Side-chain preferences of an antibody Fv against a Bacillales HTH cro/C1-type protein

A valine at the start of a helix lies among the leucines and polar residues of this site on the target, an HTH cro/C1-type domain-containing protein from Bacillales. The binder is an antibody Fv. All structures and binding changes here come from a model's assessment of each predicted interface, and none is measured.

Target sequence: MKQEFHTQLRLLREERNMSLEDLSLKTRVGAGKLEQYEAGTEVPSVQTILKLSNALEVPASNLLDGLQVSS

Starting design: VH: QVQLQQSGPRLVRPSQTLSLTCAISGDSVSGSVILLSWIRQSPSRGLEWLGRTLLKDPPINKYAVSVESRITVNPDTSRNQFTLQLNSVTPEDTALYYCARLEVPLDPSGTRFYWGQGTLVTVSS VL: QSALTQPASVSGSPGQSITISCTGTSSDVGSSYEFHWYQQHPDKAPKVLLYEDSYRASGVSSRFSGSKSGNTASLTISGLQAEDQADYHCQSTSIIEADVFGGGTKLTVL

A model of the two together, with the target as the first chain:
Amino acid sequence: MKQEFHTQLRLLREERNMSLEDLSLKTRVGAGKLEQYEAGTEVPSVQTILKLSNALEVPASNLLDGLQVSS
Amino acid sequence: QVQLQQSGPRLVRPSQTLSLTCAISGDSVSGSVILLSWIRQSPSRGLEWLGRTLLKDPPINKYAVSVESRITVNPDTSRNQFTLQLNSVTPEDTALYYCARLEVPLDPSGTRFYWGQGTLVTVSS
Amino acid sequence: QSALTQPASVSGSPGQSITISCTGTSSDVGSSYEFHWYQQHPDKAPKVLLYEDSYRASGVSSRFSGSKSGNTASLTISGLQAEDQADYHCQSTSIIEADVFGGGTKLTVL
Repeated sequence: MKQEFHTQLRLLREERNMSLEDLSLKTRVGAGKLEQYEAGTEVPSVQTILKLSNALEVPASNLLDGLQVSS
Repeated sequence: QVQLQQSGPRLVRPSQTLSLTCAISGDSVSGSVILLSWIRQSPSRGLEWLGRTLLKDPPINKYAVSVESRITVNPDTSRNQFTLQLNSVTPEDTALYYCARLEVPLDPSGTRFYWGQGTLVTVSS
Repeated sequence: QSALTQPASVSGSPGQSITISCTGTSSDVGSSYEFHWYQQHPDKAPKVLLYEDSYRASGVSSRFSGSKSGNTASLTISGLQAEDQADYHCQSTSIIEADVFGGGTKLTVL
């Protein structure tokens, strides 16, 4: 099942029992930026998506697929 | 470490399809995210981005609105190349065409940019 | 409307600093866009100088620096040298939206 990027990011983080602060520390991405990404108000760079996929232990394609789920 | 070599016709007649190939050689960083692009340049319009493929399965494509009804960018990973097809060309499509590859590695070595040598395509009868 | 505005030309003397601006409209270039800068000498492909607003590409002199404020990106060249005479292009980019190039700036070193 494919989800929009912002929804997929939140679900993956919550499934791993991680707070925004936990993910922020693991990725070195600011928690405020992570909140914007999960709210769908900003889209991260490719490099940031790679950091997120590494921290969440999923293939980068898992997150990238959500960028074309809906128009 | 990566090199892009372009090939394709230099003269195309109006209404035909322009097809260009970009061959990729050399070693890329494993685990990188790859973006493949076509850009053209003309005196009247300067640099014009035409489209991009984010290389994955399935790929994510985006095209410039000005050409989106006529353009296709196709990766061919088995032959280590990617192609541009631009249908129904007119003299306004006369330009110097570039292919480009962007490699975004996970490690901190930084994003790598590669451009082909350019192919001048003239559209005239 | 979907273009980036650059000055058509800029000039400076050796040793001076110059800045080239690149401005988008809010409707065509969102606040999440990143900017790349390219140098292009005659008859050559563009060469990346700066990416993601301010990171220098490998081998690029620290005389080249970049910044962004709102919808405007800036390229600054300090200690201007004769070999800096070239065309300079900005590009806005996003992973999901169309990229846009500026019209280019011809830098003349007097």

Binder residues carry H: or L: for the heavy or light chain, and target residues have no prefix. Numbering is sequential along each chain.

In the starting design, H:Val33, H:Val104 and L:Ile95 surround that valine, Val46. CDR-H2 covers Leu64 and forms a salt bridge with Asp65, H:Leu106 lies against Leu50 and Asn54, and CDR-L3 meets Leu67.

Mutant 1. Together, H:L54Y and L:E52H are expected to reduce affinity relative to the starting design. Beforehand, H:Leu54 in CDR-H2 rests on Leu64, while L:Glu52 in CDR-L2 only grazes Gln47. The mutant cannot be placed reliably on the target, so its contacts are unknown. Tyrosine may be too bulky beside Leu64, but this pairing does not separate the two replacements.

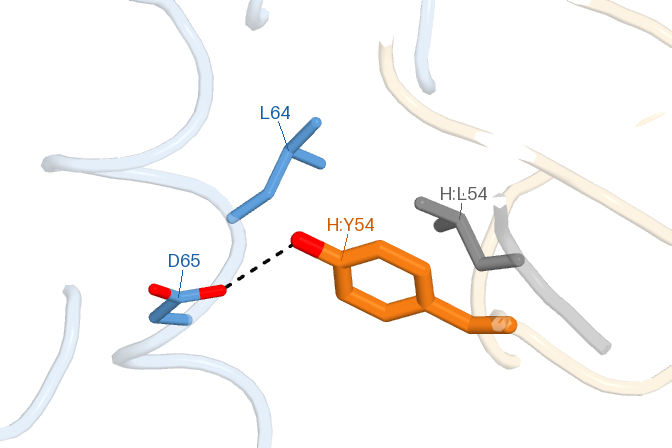
H:L54Y beside Leu64 and Asp65, with the old side chain in gray, the new one in orange and target residues in blue. The close-ups each come from a single predicted structure, whose polar contacts are dashed; the description keeps to bonds found in a majority of the models.

Mutant 2. H:K56I is expected to hurt binding. H:Lys56 in CDR-H2 lies against Leu64 and Asp65 and pairs its positive charge with the aspartate. No dependable complex emerges with isoleucine, which offers hydrophobic surface but cannot form that salt bridge.

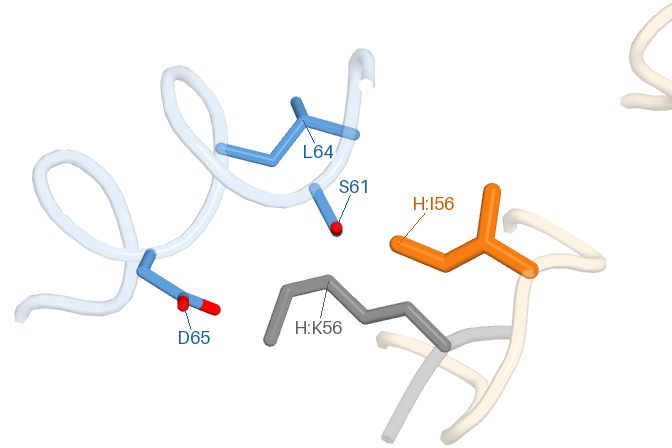
H:K56I with Ser61, Leu64 and Asp65 of the target.

Mutant 3. With L:I95M, affinity is expected to fall. The CDR-L3 isoleucine nestles among Val46, Ile49 and Leu67, whereas the methionine mutant has no well-defined placement. Both side chains are hydrophobic, so this patch may prefer a compact, branched shape to a longer, flexible one.

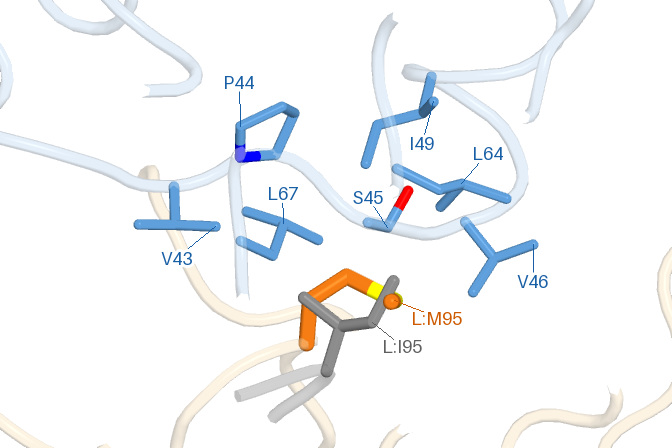
L:I95M among target residues including Val46, Ile49, Leu64 and Leu67.

Mutant 4. The replacement H:K56L is expected to reduce affinity. Leucine also gives up the salt bridge to Asp65, and the binding geometry again becomes uncertain. That two differently branched side chains fare alike points to the loss of lysine's charge or reach.

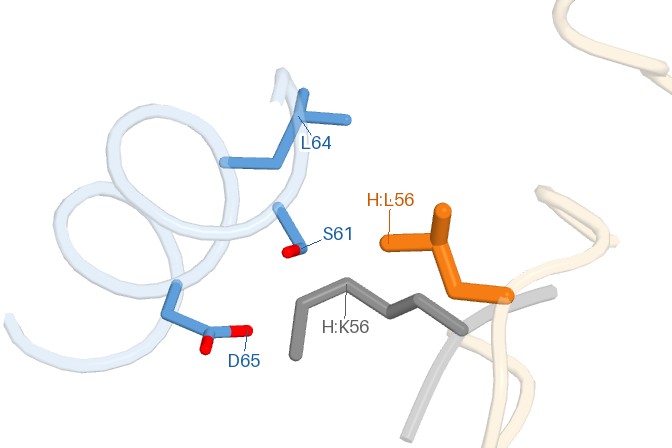
H:K56L near Ser61, Leu64 and Asp65.

Mutant 5. H:L54F is expected to hurt, leaving the starting design as the best design so far. Leucine contacts Leu64, but the prediction with phenylalanine is too uncertain to show what replaces that contact. Read alongside mutant 1, this suggests that an aromatic ring fits poorly here, with or without a hydroxyl.

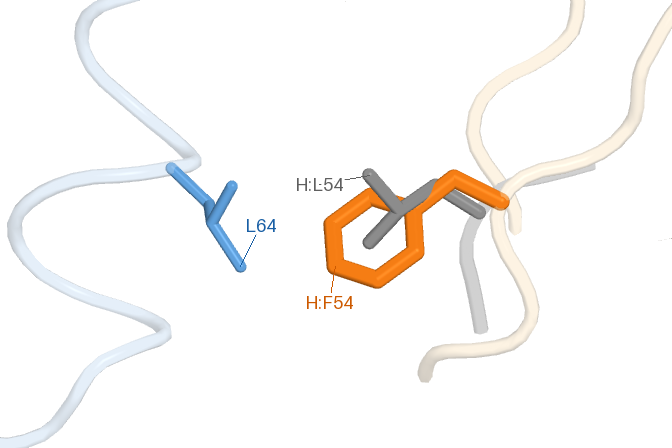
H:L54F next to Leu64 of the target.

Mutant 6. H:V104F is expected to enhance affinity and is carried forward. This CDR-H3 position touches Val46 and Gln47 both before and after, so the larger ring plausibly covers the same surface more fully. The surroundings also adjust: H:Val33 gains contact with Leu64, H:Thr111 hydrogen-bonds to Gln47, and L:Glu34 settles against Ser45. In exchange, H:Val33 leaves Leu50, H:Leu54 leaves Leu64 and H:Leu106 leaves Asn54. Some of the benefit may come from this wider rearrangement.

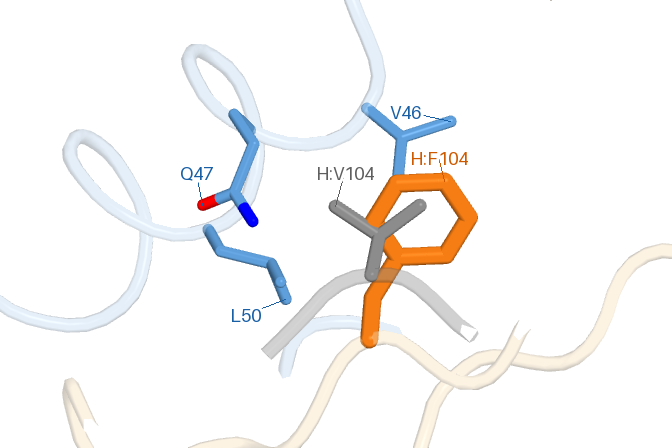
H:V104F with Val46, Gln47 and Leu50.

Mutant 7. Combining H:F104W with L:S31L is expected to reduce affinity. In the best design so far, H:Phe104 sits on Val46 and Gln47, and L:Ser31 in CDR-L1 touches and hydrogen-bonds to Glu42. The mutant yields no trustworthy arrangement. Tryptophan may overfill the space, and leucine's side chain cannot hydrogen-bond to a carboxylate, so either could be responsible.

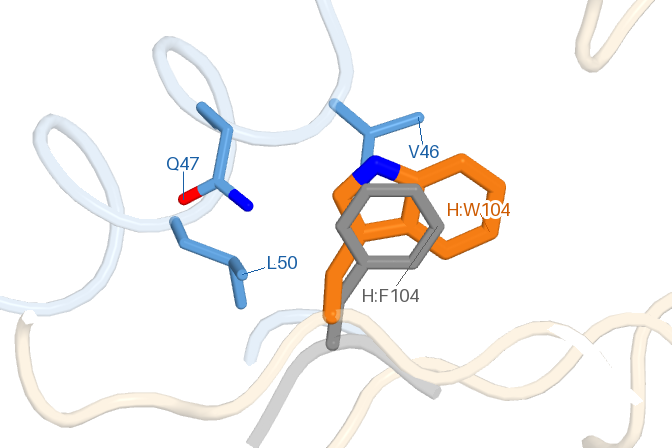
H:F104W beside Val46, Gln47 and Leu50.

Mutant 8. H:S109T is expected to help, and it joins H:V104F in the best design so far. Neither serine nor threonine keeps a consistent contact with the target from this CDR-H3 position. Elsewhere, H:Val33 regains Leu50 and H:Leu106 closes onto Leu50 and Asn54, while H:Pro58 loses touch with Gln68. The effect seems indirect, perhaps because branched threonine restricts the loop to a shape that presents H:Leu106 well.

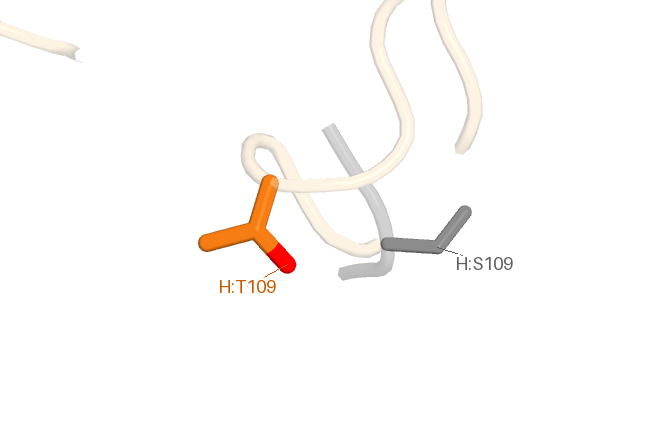
H:S109T, with the earlier binder overlaid on the new pose and no target residue near enough to draw.

Mutant 9. Affinity is expected to drop with H:L102R. Neither side chain at this CDR-H3 position steadily engages the target, yet H:Val33 loses Leu50 and H:Leu106 loses both Leu50 and Asn54. These are the contacts gained in mutant 8. With its present neighbours, the long, charged arginine may shift how the loops sit.

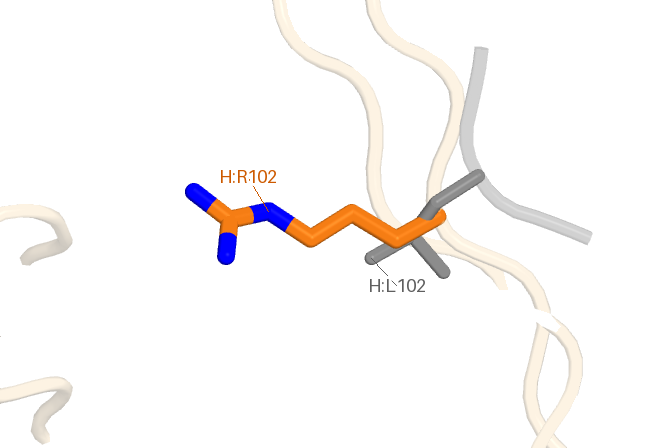
H:L102R, with no target residue close enough to show.

Mutant 10. H:K56L, now made alongside H:Phe104 and H:Thr109, is expected to hurt severely. The lysine still contacts Leu64 and bridges to Asp65 in the best design so far, and without it the Fv finds no convincing position. The CDR-H3 replacements apparently do not make up for losing this charge pair.

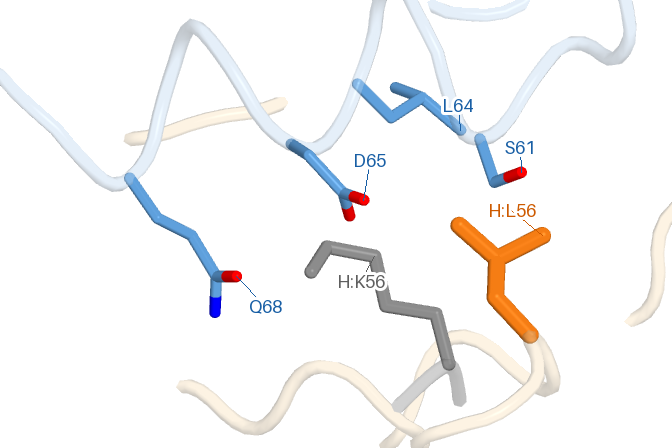
H:K56L with Ser61, Leu64, Asp65 and Gln68.

Mutant 11. H:P108T is expected to leave affinity about unchanged and is not kept. The CDR-H3 proline leans on Gln47, whereas threonine meets Leu50 and Lys51. Meanwhile, H:Leu106 trades its packing against Leu50 and Asn54 for a backbone hydrogen bond to Asn54. The gains and losses appear to cancel.

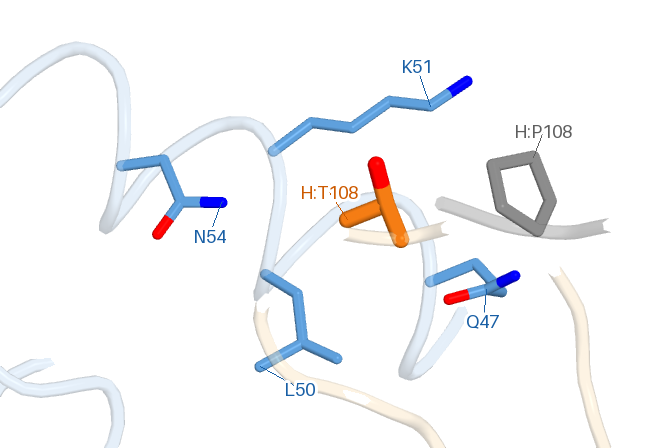
H:P108T near Gln47, Leu50, Lys51 and Asn54, with the earlier binder overlaid on the new pose.

Mutant 12. The expected effect of H:G31F is reduced affinity. Glycine in CDR-H1 just brushes Leu50, and phenylalanine finds no lasting contact despite its size. H:Leu106 also loses Asn54, and H:Pro108 loses Gln47. Added bulk, or the loss of glycine's backbone freedom, may disturb CDR-H3 without bringing anything in return.

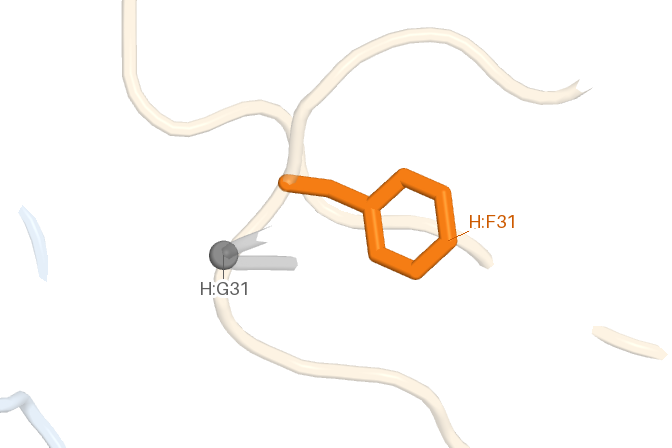
H:G31F, with no target residue within drawing range.

Mutant 13. H:P59A together with H:L106F is expected to reduce affinity sharply. H:Pro59 in CDR-H2 makes only glancing contact with Gln68, while H:Leu106 rests on Leu50 and Asn54. The mutant's contacts cannot be read with confidence. Alanine could loosen CDR-H2 or phenylalanine could crowd the target helix, and neither is tested alone.

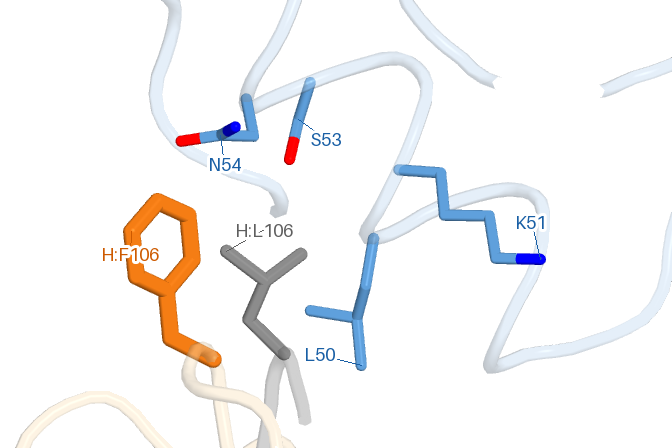
H:L106F near Leu50, Lys51, Ser53 and Asn54, with the mutant overlaid on the earlier design's pose.

Mutant 14. The CDR-L1 pair L:S32A and L:E34R is expected to hurt. L:Ser32 lies against Pro44, whereas alanine merely skims Glu42 and Val43. Arginine keeps the packing that L:Glu34 has with Ser45 but loses the hydrogen bond. This target loop may favor the original polar partners, though the cost cannot be assigned to either replacement.

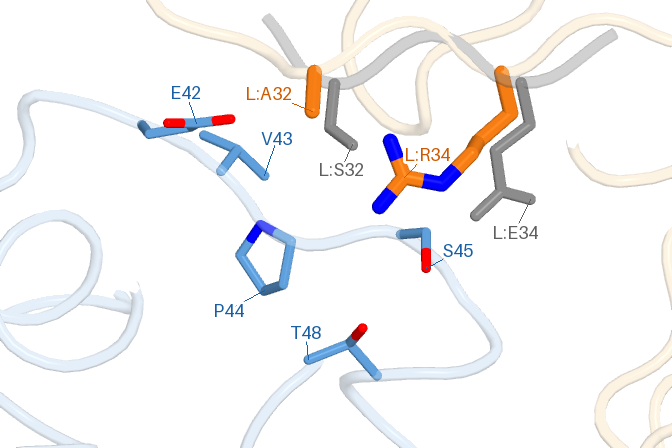
L:S32A and L:E34R beside Glu42, Val43, Pro44, Ser45 and Thr48.

Mutant 15. H:F104Y is expected to lower affinity. In the best design so far, phenylalanine rests on Val46; tyrosine keeps that contact and also reaches Gln47. The contacts therefore do not explain the result. One possibility is that the hydroxyl is partly buried without a good hydrogen-bond partner.

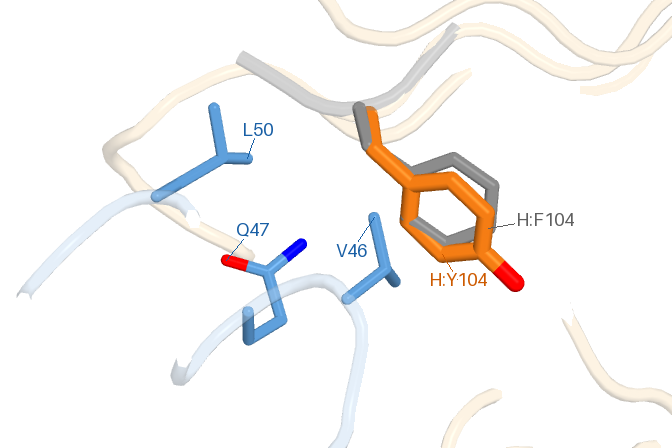
H:F104Y with Val46, Gln47 and Leu50.

Mutant 16. H:L35F combined with H:L102R is expected to enhance affinity greatly, and both are kept. H:Leu35 in CDR-H1 has no persistent target contact, but phenylalanine reaches Val46. Position H:102 still makes no stable contact. Mutant 9 differs from this one only in lacking H:L35F, so the new ring is the likely source of the gain. Whether arginine helps beside it or is merely tolerated remains open.

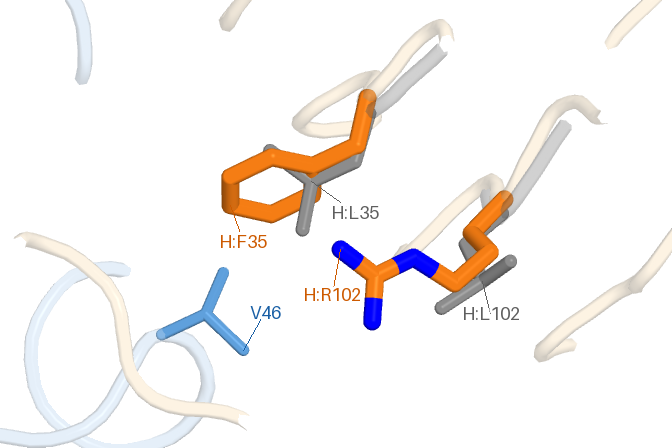
H:L35F and H:L102R with Val46 of the target.

The best design overall is mutant 16, which carries H:L35F, H:L102R, H:V104F and H:S109T with an unchanged light chain. It is predicted to bind far better than the starting design, with moderate confidence in the modelled interface.

Final design: VH: QVQLQQSGPRLVRPSQTLSLTCAISGDSVSGSVIFLSWIRQSPSRGLEWLGRTLLKDPPINKYAVSVESRITVNPDTSRNQFTLQLNSVTPEDTALYYCARREFPLDPTGTRFYWGQGTLVTVSS VL: QSALTQPASVSGSPGQSITISCTGTSSDVGSSYEFHWYQQHPDKAPKVLLYEDSYRASGVSSRFSGSKSGNTASLTISGLQAEDQADYHCQSTSIIEADVFGGGTKLTVL

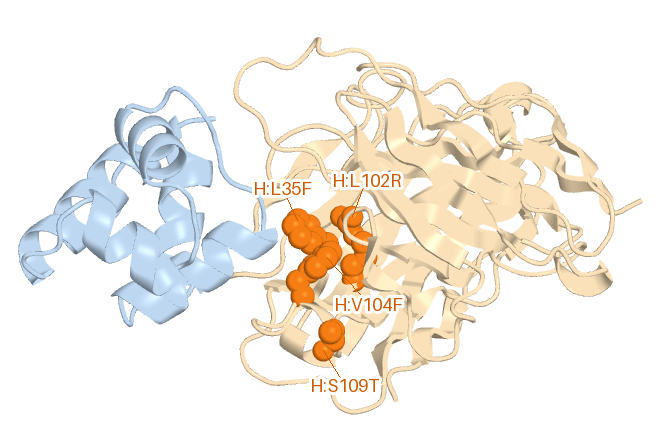
The whole final complex, with the target in pale blue, the binder in pale orange and side chains that differ from the start as orange spheres.

The predictions favor a hydrophobic cluster around Val46, with phenylalanine at H:35 and H:104 supported by H:Val33 and the branched L:Ile95, which shares Leu67 with L:Ile96. They also favor lysine at H:56 to pair with Asp65, and leucine at H:54 against Leu64. H:Leu106 covers Leu50 and Asn54, apparently aided by threonine at H:109. Along the target loop the modelled contacts are largely polar: L:Gly30 and L:Ser32 make backbone hydrogen bonds with Val43, and L:Glu34 hydrogen-bonds to Ser45.

The predictions disfavor aliphatic residues at H:56, aromatic rings at H:54, phenylalanine at H:31, tyrosine at H:104, methionine at L:95, and arginine at H:102 without H:Phe35. Tryptophan at H:104, phenylalanine at H:106 and replacements of the polar CDR-L1 residues also warrant caution, although each is tested only as part of a pair.